# A nanobody against a TipAS antibiotic-recognition domain

The nanobody covered a largely helical surface of the TipAS antibiotic-recognition domain-containing protein from Rhodoplanes elegans, where aliphatic and aromatic side chains lay beside several acidic ones. All structures were computed, and every binding outcome was inferred from them, not measured.

Target: MFEAIRRHRLAHYAFLAARHVSDEATSGEMTAPDPSLHVLDLERAAVAAAWDMLAAPPASPGGLSALVDYAGEFVEKGYDWPTHWETRFYSVVMDAALSWQSRPED

Starting nanobody: QVQLQESGGGLVQPGGSLRLSCAASGSIENIFLMGWYRQPPGKQREWVATILPNGVTLYADSVKGRFAISRDNAKNTVYLQMNDLKPEDTAVYYCNAFANLRQSWGQGTQVTVSS

Here is the predicted structure of the unmutated complex.
Amino acid sequence: MFEAIRRHRLAHYAFLAARHVSDEATSGEMTAPDPSLHVLDLERAAVAAAWDMLAAPPASPGGLSALVDYAGEFVEKGYDWPTHWETRFYSVVMDAALSWQSRPED
Amino acid sequence: QVQLQESGGGLVQPGGSLRLSCAASGSIENIFLMGWYRQPPGKQREWVATILPNGVTLYADSVKGRFAISRDNAKNTVYLQMNDLKPEDTAVYYCNAFANLRQSWGQGTQVTVSS
């Protein structure tokens, strides 16, 4: 879980950094061909990382807590999760918790 | 918007017990999770316990077996029963609610475990 959070955080920051550079280039001199395609590629990578984070459900209560904290942090900073990501997130959290509760005793 | 009000903090001797309460009000219909975090002096806030909609409870390893989270749905209130308290449990305890992908926080209540 923590590695998937780290990958999404890095992909999102790469997107933000590229968008900031693109915005400055638009307000200044145009020195490179169409940086908007690079920004779009990084945005898609960040969206893919958001879904990858839910594809590998948390293996522990600590991992679940980290996922919940990160999901809330992202929204608190004013960013949006992909469409329908929230519904999958709730399902992932509930399924993980139920799987730990149902584990047979050794 | 969810408003949270903690109570029940205080000073207790090692081995003692306290029960914290957190009443939720406002837009409570979409609360997905409720739980407790704590911030020890000079340290980062850390997760303590969570209760899910189906009643499943989850705990940090440092409190498992000593703390118990419970919920009264009729009162929209969660409780943290803290038993066998240790000096390292000294912290400001924060109630937390997770709704609409947003965390809401209470004001915090001080728990001090001192000999």

Numbering ran sequentially along each chain, without an antibody scheme. Each trial mutated the reference, the best design so far, and was compared with it.

## 1. p.Val56Leu and p.Phe98Tyr

The p.Val56Leu and p.Phe98Tyr variant showed much poorer predicted binding. In the reference, CDR2 Val56 had touched target Ala97, and CDR3 Phe98 had rested against target Val68 and Phe89. The variant could not be placed reliably. A longer side chain at 56 or a hydroxyl among nonpolar neighbours at 98 may have been responsible.

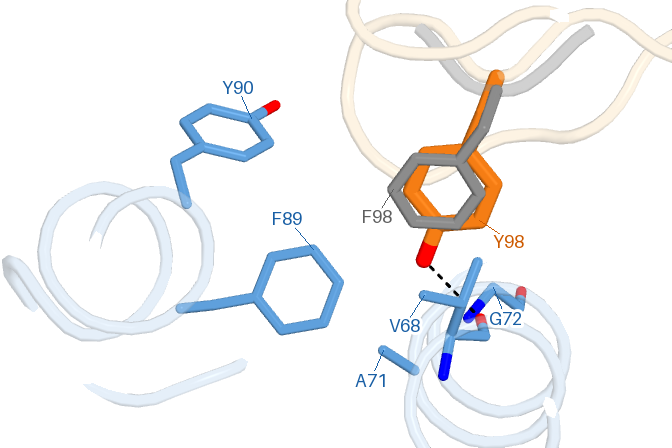
Binder p.Phe98Tyr, with the old side chain gray, the new one orange, and target residues including Val68 and Phe89 blue. These views use one predicted model apiece and draw its polar contacts as dashes; the text follows the consensus of the predictions, so the two can differ.

## 2. p.Gln103Arg

The p.Gln103Arg variant was predicted to bind the target worse. CDR3 Gln103 had hydrogen-bonded to target Asp69. Arginine formed a salt bridge there, and binder Phe98 gained contact with target Gly72. These gains did not explain the decline, but complementary charge was apparently not enough.

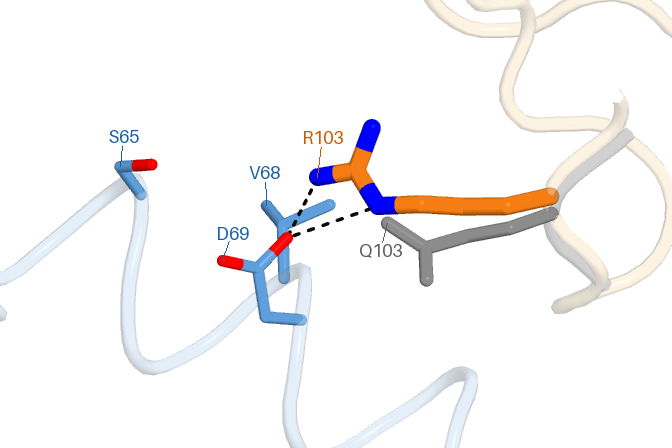
Binder p.Gln103Arg with target Ser65, Val68 and Asp69.

## 3. p.Leu101Ala

Basically, p.Leu101Ala pushed predicted binding sharply downward. CDR3 Leu101 had nestled against target Val75, Glu86 and Phe89. With alanine, no dependable complex emerged, perhaps because a methyl group left that space unfilled.

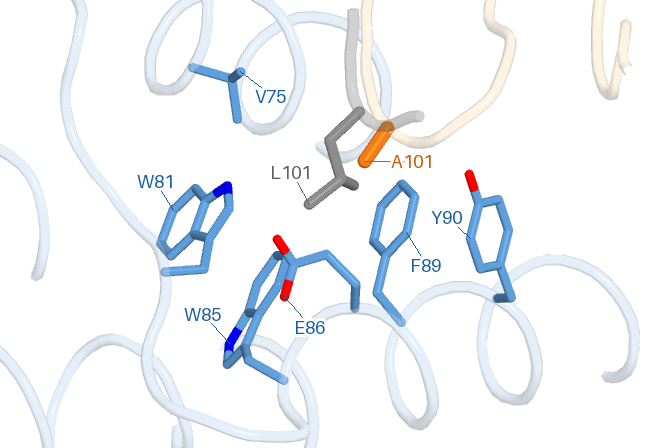
Binder p.Leu101Ala with target Val75, Glu86 and Phe89.

## 4. p.Leu101Asn

The p.Leu101Asn mutation left the nanobody a far weaker binder in the prediction, with its position uncertain. Asparagine was close to leucine in size, but its polar amide probably suited target Val75 and Phe89 poorly.

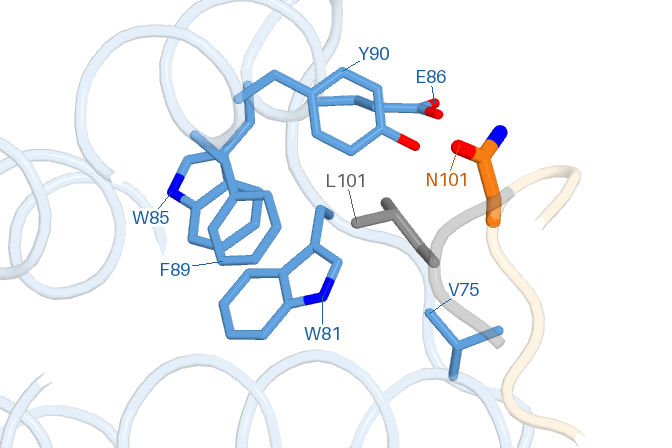
Binder p.Leu101Asn, laid onto the reference pose, with target Val75, Glu86 and Phe89.

## 5. p.Leu101Glu

The p.Leu101Glu variant's predicted grip on the target was much looser than before, and no reliable arrangement was found. Replacing leucine with a carboxylate would have put charge against nonpolar side chains and near target Glu86, a plausible source of repulsion.

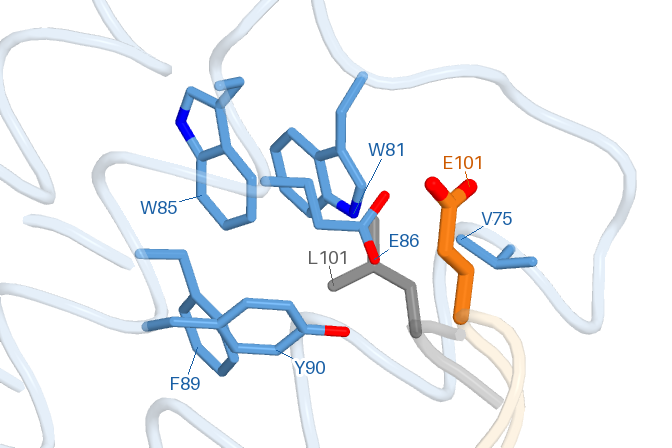
Binder p.Leu101Glu, laid onto the reference pose, with target Val75, Glu86 and Phe89.

## 6. p.Leu52Asp

The p.Leu52Asp variant probably bound far less strongly, according to the prediction. CDR2 Leu52 had leaned on target Met94, whereas the variant had no trustworthy placement. Shielding a charge from water beside methionine may have been too costly.

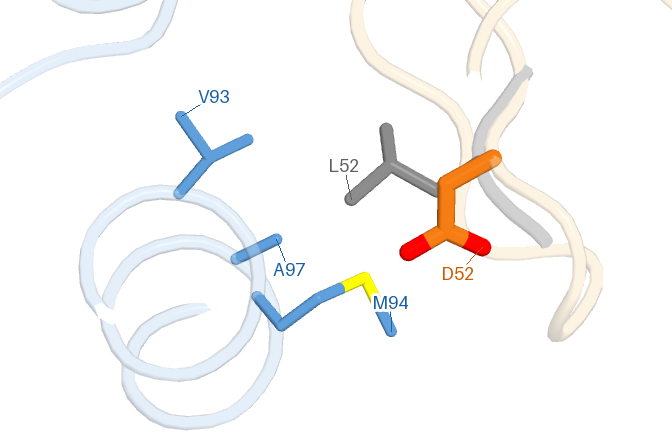
Binder p.Leu52Asp, superposed on the reference pose, with target Val93, Met94 and Ala97.

## 7. p.Leu33Ile

The p.Leu33Ile variant showed far poorer computed binding. CDR1 Leu33 had contacted target Val68, but its isomer gave no convincing complex. Hydrophobicity hardly changed, so branching next to the backbone was a likelier cause.

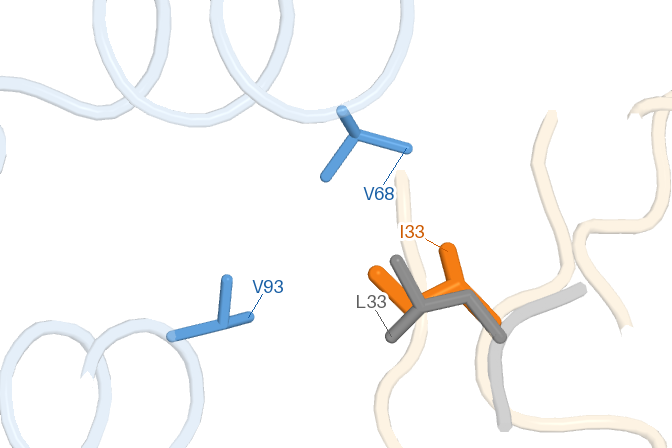
Binder p.Leu33Ile with target Val68 and Val93.

## 8. p.Leu101Met

The p.Leu101Met variant was predicted to bind the target better and became the reference. Methionine kept leucine's contacts with target Val75, Glu86 and Phe89 and added Ala71 and Tyr90. Its flexible, unbranched chain seemingly filled more of the site while staying nonpolar.

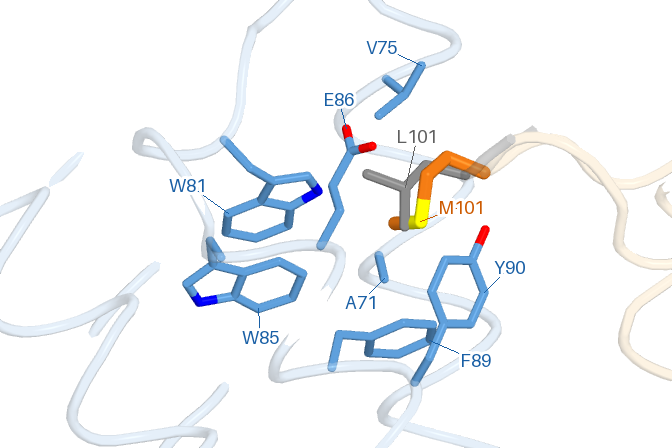
Binder p.Leu101Met with target Ala71, Val75, Glu86, Phe89 and Tyr90.

## 9. p.Gln103Asn

The p.Gln103Asn mutation pushed modelled binding downward. Glutamine's hydrogen bond to target Asp69 disappeared, and the shorter amide only grazed target Val68, Asp69, Gly72 and Glu73, suggesting insufficient reach. A new hydrogen bond from framework Tyr37 to target Ser65 did not compensate.

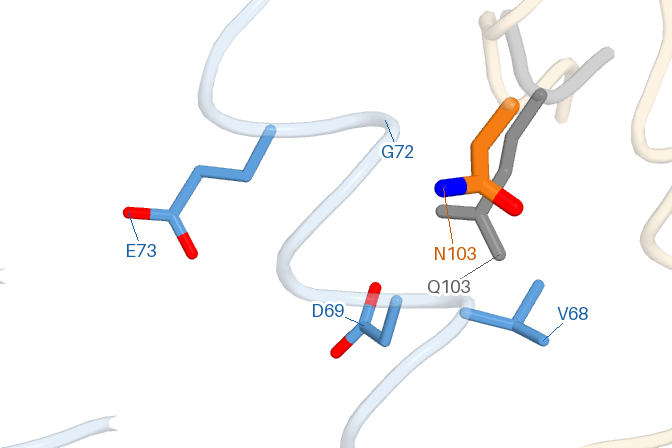
Binder p.Gln103Asn with target Val68, Asp69, Gly72 and Glu73.

## 10. p.Thr57Pro

In the prediction, p.Thr57Pro left the nanobody about as good a binder, and the reference stood. Neither residue at this CDR2 position touched the target consistently, which may explain the tolerance, although neighbouring Val56 lost its contact with target Ala97.

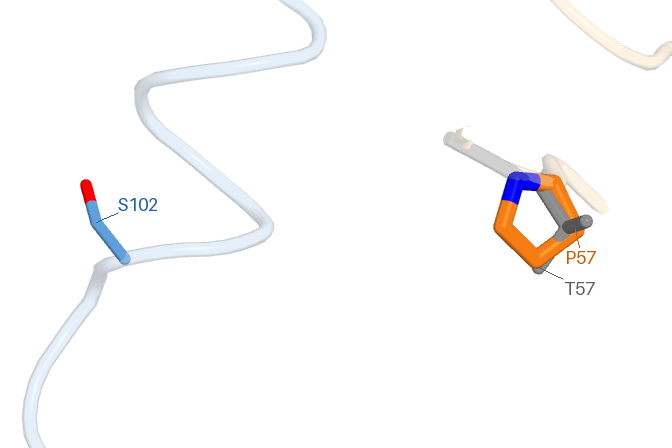
Binder p.Thr57Pro with target Ser102.

## 11. p.Leu33Val

The p.Leu33Val variant's modelled grip was far looser than before. Where leucine had packed against target Val68, valine scarcely reached it. Valine also shared isoleucine's branch beside the backbone, strengthening the suspicion that this shape fitted CDR1 badly here.

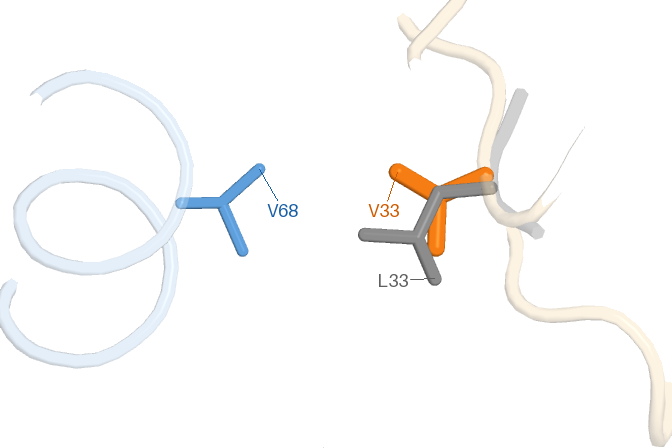
Binder p.Leu33Val with target Val68.

## 12. p.Phe32Lys

The p.Phe32Lys variant was expected to bind much less strongly. The CDR1 ring had lain across target Tyr90, Val93 and Met94, and with lysine the binding geometry became uncertain. A slender, charged chain was presumably a poor cover for that hydrophobic patch.

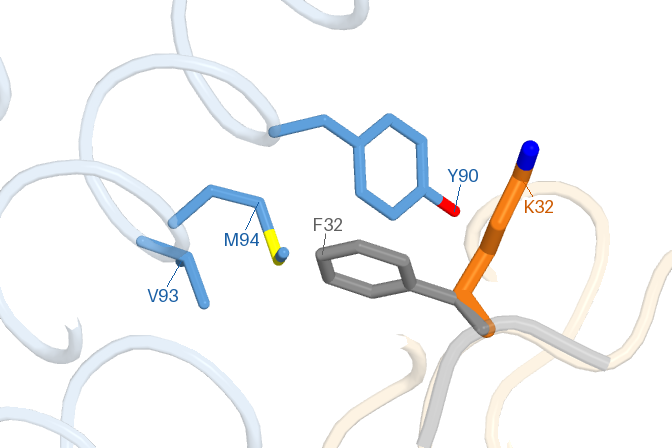
Binder p.Phe32Lys with target Tyr90, Val93 and Met94.

## 13. p.Val56Ile

The p.Val56Ile variant showed better predicted binding and became the reference, with Met101 retained. Valine had by then touched target Ala97 and Gln101; isoleucine kept both and reached target Leu98. The extra carbon apparently extended the packing while preserving valine's branching, which the leucine in trial 1 had not preserved.

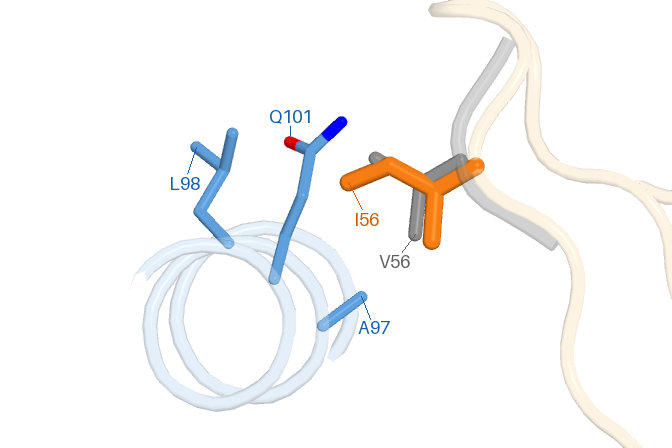
Binder p.Val56Ile with target Ala97, Leu98 and Gln101.

## 14. p.Leu33Lys and p.Gln103His

With p.Leu33Lys and p.Gln103His, the variant was computed to bind the target better, and both were carried forward. Lys33 only brushed target Val68, where leucine had packed, but avoided the branching of isoleucine and valine.

Gln103 had hydrogen-bonded only to target Asp69. His103 hydrogen-bonded to the target backbone at Val68 and Asp69, packed against both and against Gly72 and Glu76, and bonded to Glu76 through its own backbone. Binder Phe98 also gained target Gly72. The compact polar ring may have fitted better than arginine or asparagine, but neither mutation was tested alone, so credit belonged to the pair.

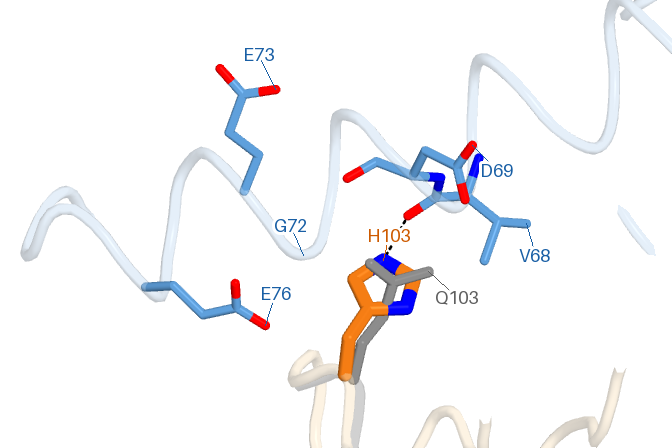
Binder p.Gln103His with target Val68, Asp69, Gly72 and Glu76.

## 15. p.Leu52Thr and p.Asn100Leu

Together, p.Leu52Thr and p.Asn100Leu pushed predicted binding steeply downward. Leu52 had only skimmed target Met94 and Ala97 in this reference, while threonine packed against Met94. CDR3 position 100 stayed at the fringe of target Tyr90 with either side chain.

Binder Met101 gained a backbone hydrogen bond to Tyr90, but binder Pro53 lost target Met94, and His103 lost its packing against target Glu76. The loops may have shifted, though neither mutation could be singled out.

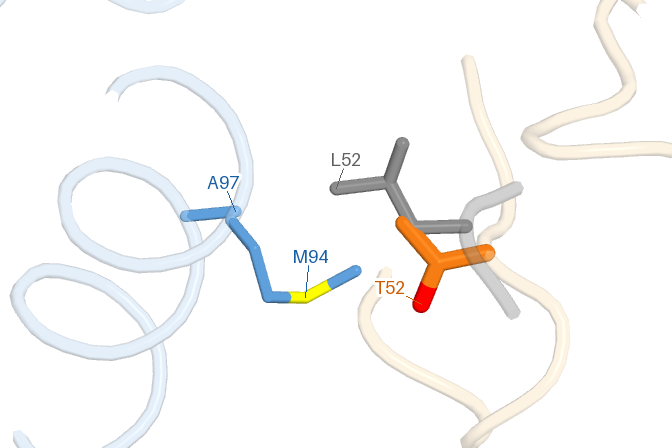
Binder p.Leu52Thr with target Met94 and Ala97.

## 16. p.Met101His

The p.Met101His mutation left the nanobody a weaker predicted binder. Histidine kept target Glu86 and Tyr90, hydrogen-bonding to the latter, but gave up methionine's contacts with Ala71, Val75 and Phe89. Binder Arg102 also lost target Val75. A polar bond seemed a poor exchange for that nonpolar packing.

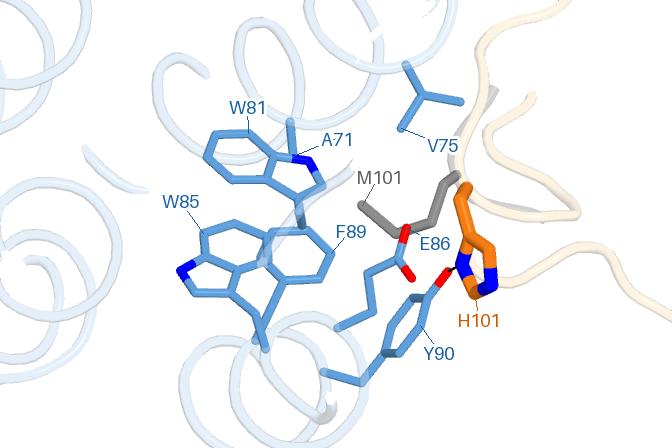
Binder p.Met101His with target Ala71, Val75, Glu86, Phe89 and Tyr90.

## What the target favored

The best design came from trial 14 and carried p.Leu33Lys, p.Val56Ile, p.Leu101Met and p.Gln103His. Its predicted binding was far better than the starting nanobody's, and its interface was modelled with confidence.

Final nanobody: QVQLQESGGGLVQPGGSLRLSCAASGSIENIFKMGWYRQPPGKQREWVATILPNGITLYADSVKGRFAISRDNAKNTVYLQMNDLKPEDTAVYYCNAFANMRHSWGQGTQVTVSS

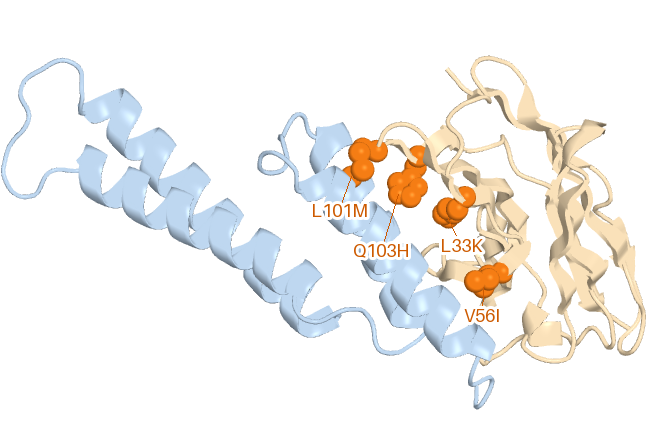
The final complex, with the target pale blue, the binder pale orange, and side chains differing from the start as orange spheres.

The predictions favored nonpolar coverage: binder Phe32 over target Tyr90, Val93 and Met94; Ile56 against target Ala97, Leu98 and Gln101; and a long, flexible Met101 between target Ala71, Val75 and Phe89. Binder Phe98 covered target Val68, Gly72 and Phe89, although it was never varied alone. Binder Tyr37, Trp47, Pro53, Leu58 and Arg102 also carried contacts but went untested.

Along the acidic stretch from target Asp69 to Glu76, the predictions favored a hydrogen-bonding histidine at binder 103, at least alongside Lys33. On the binder, they argued against arginine or asparagine at 103, small or polar residues at 101, lysine at 32, aspartate at 52, and isoleucine or valine at 33.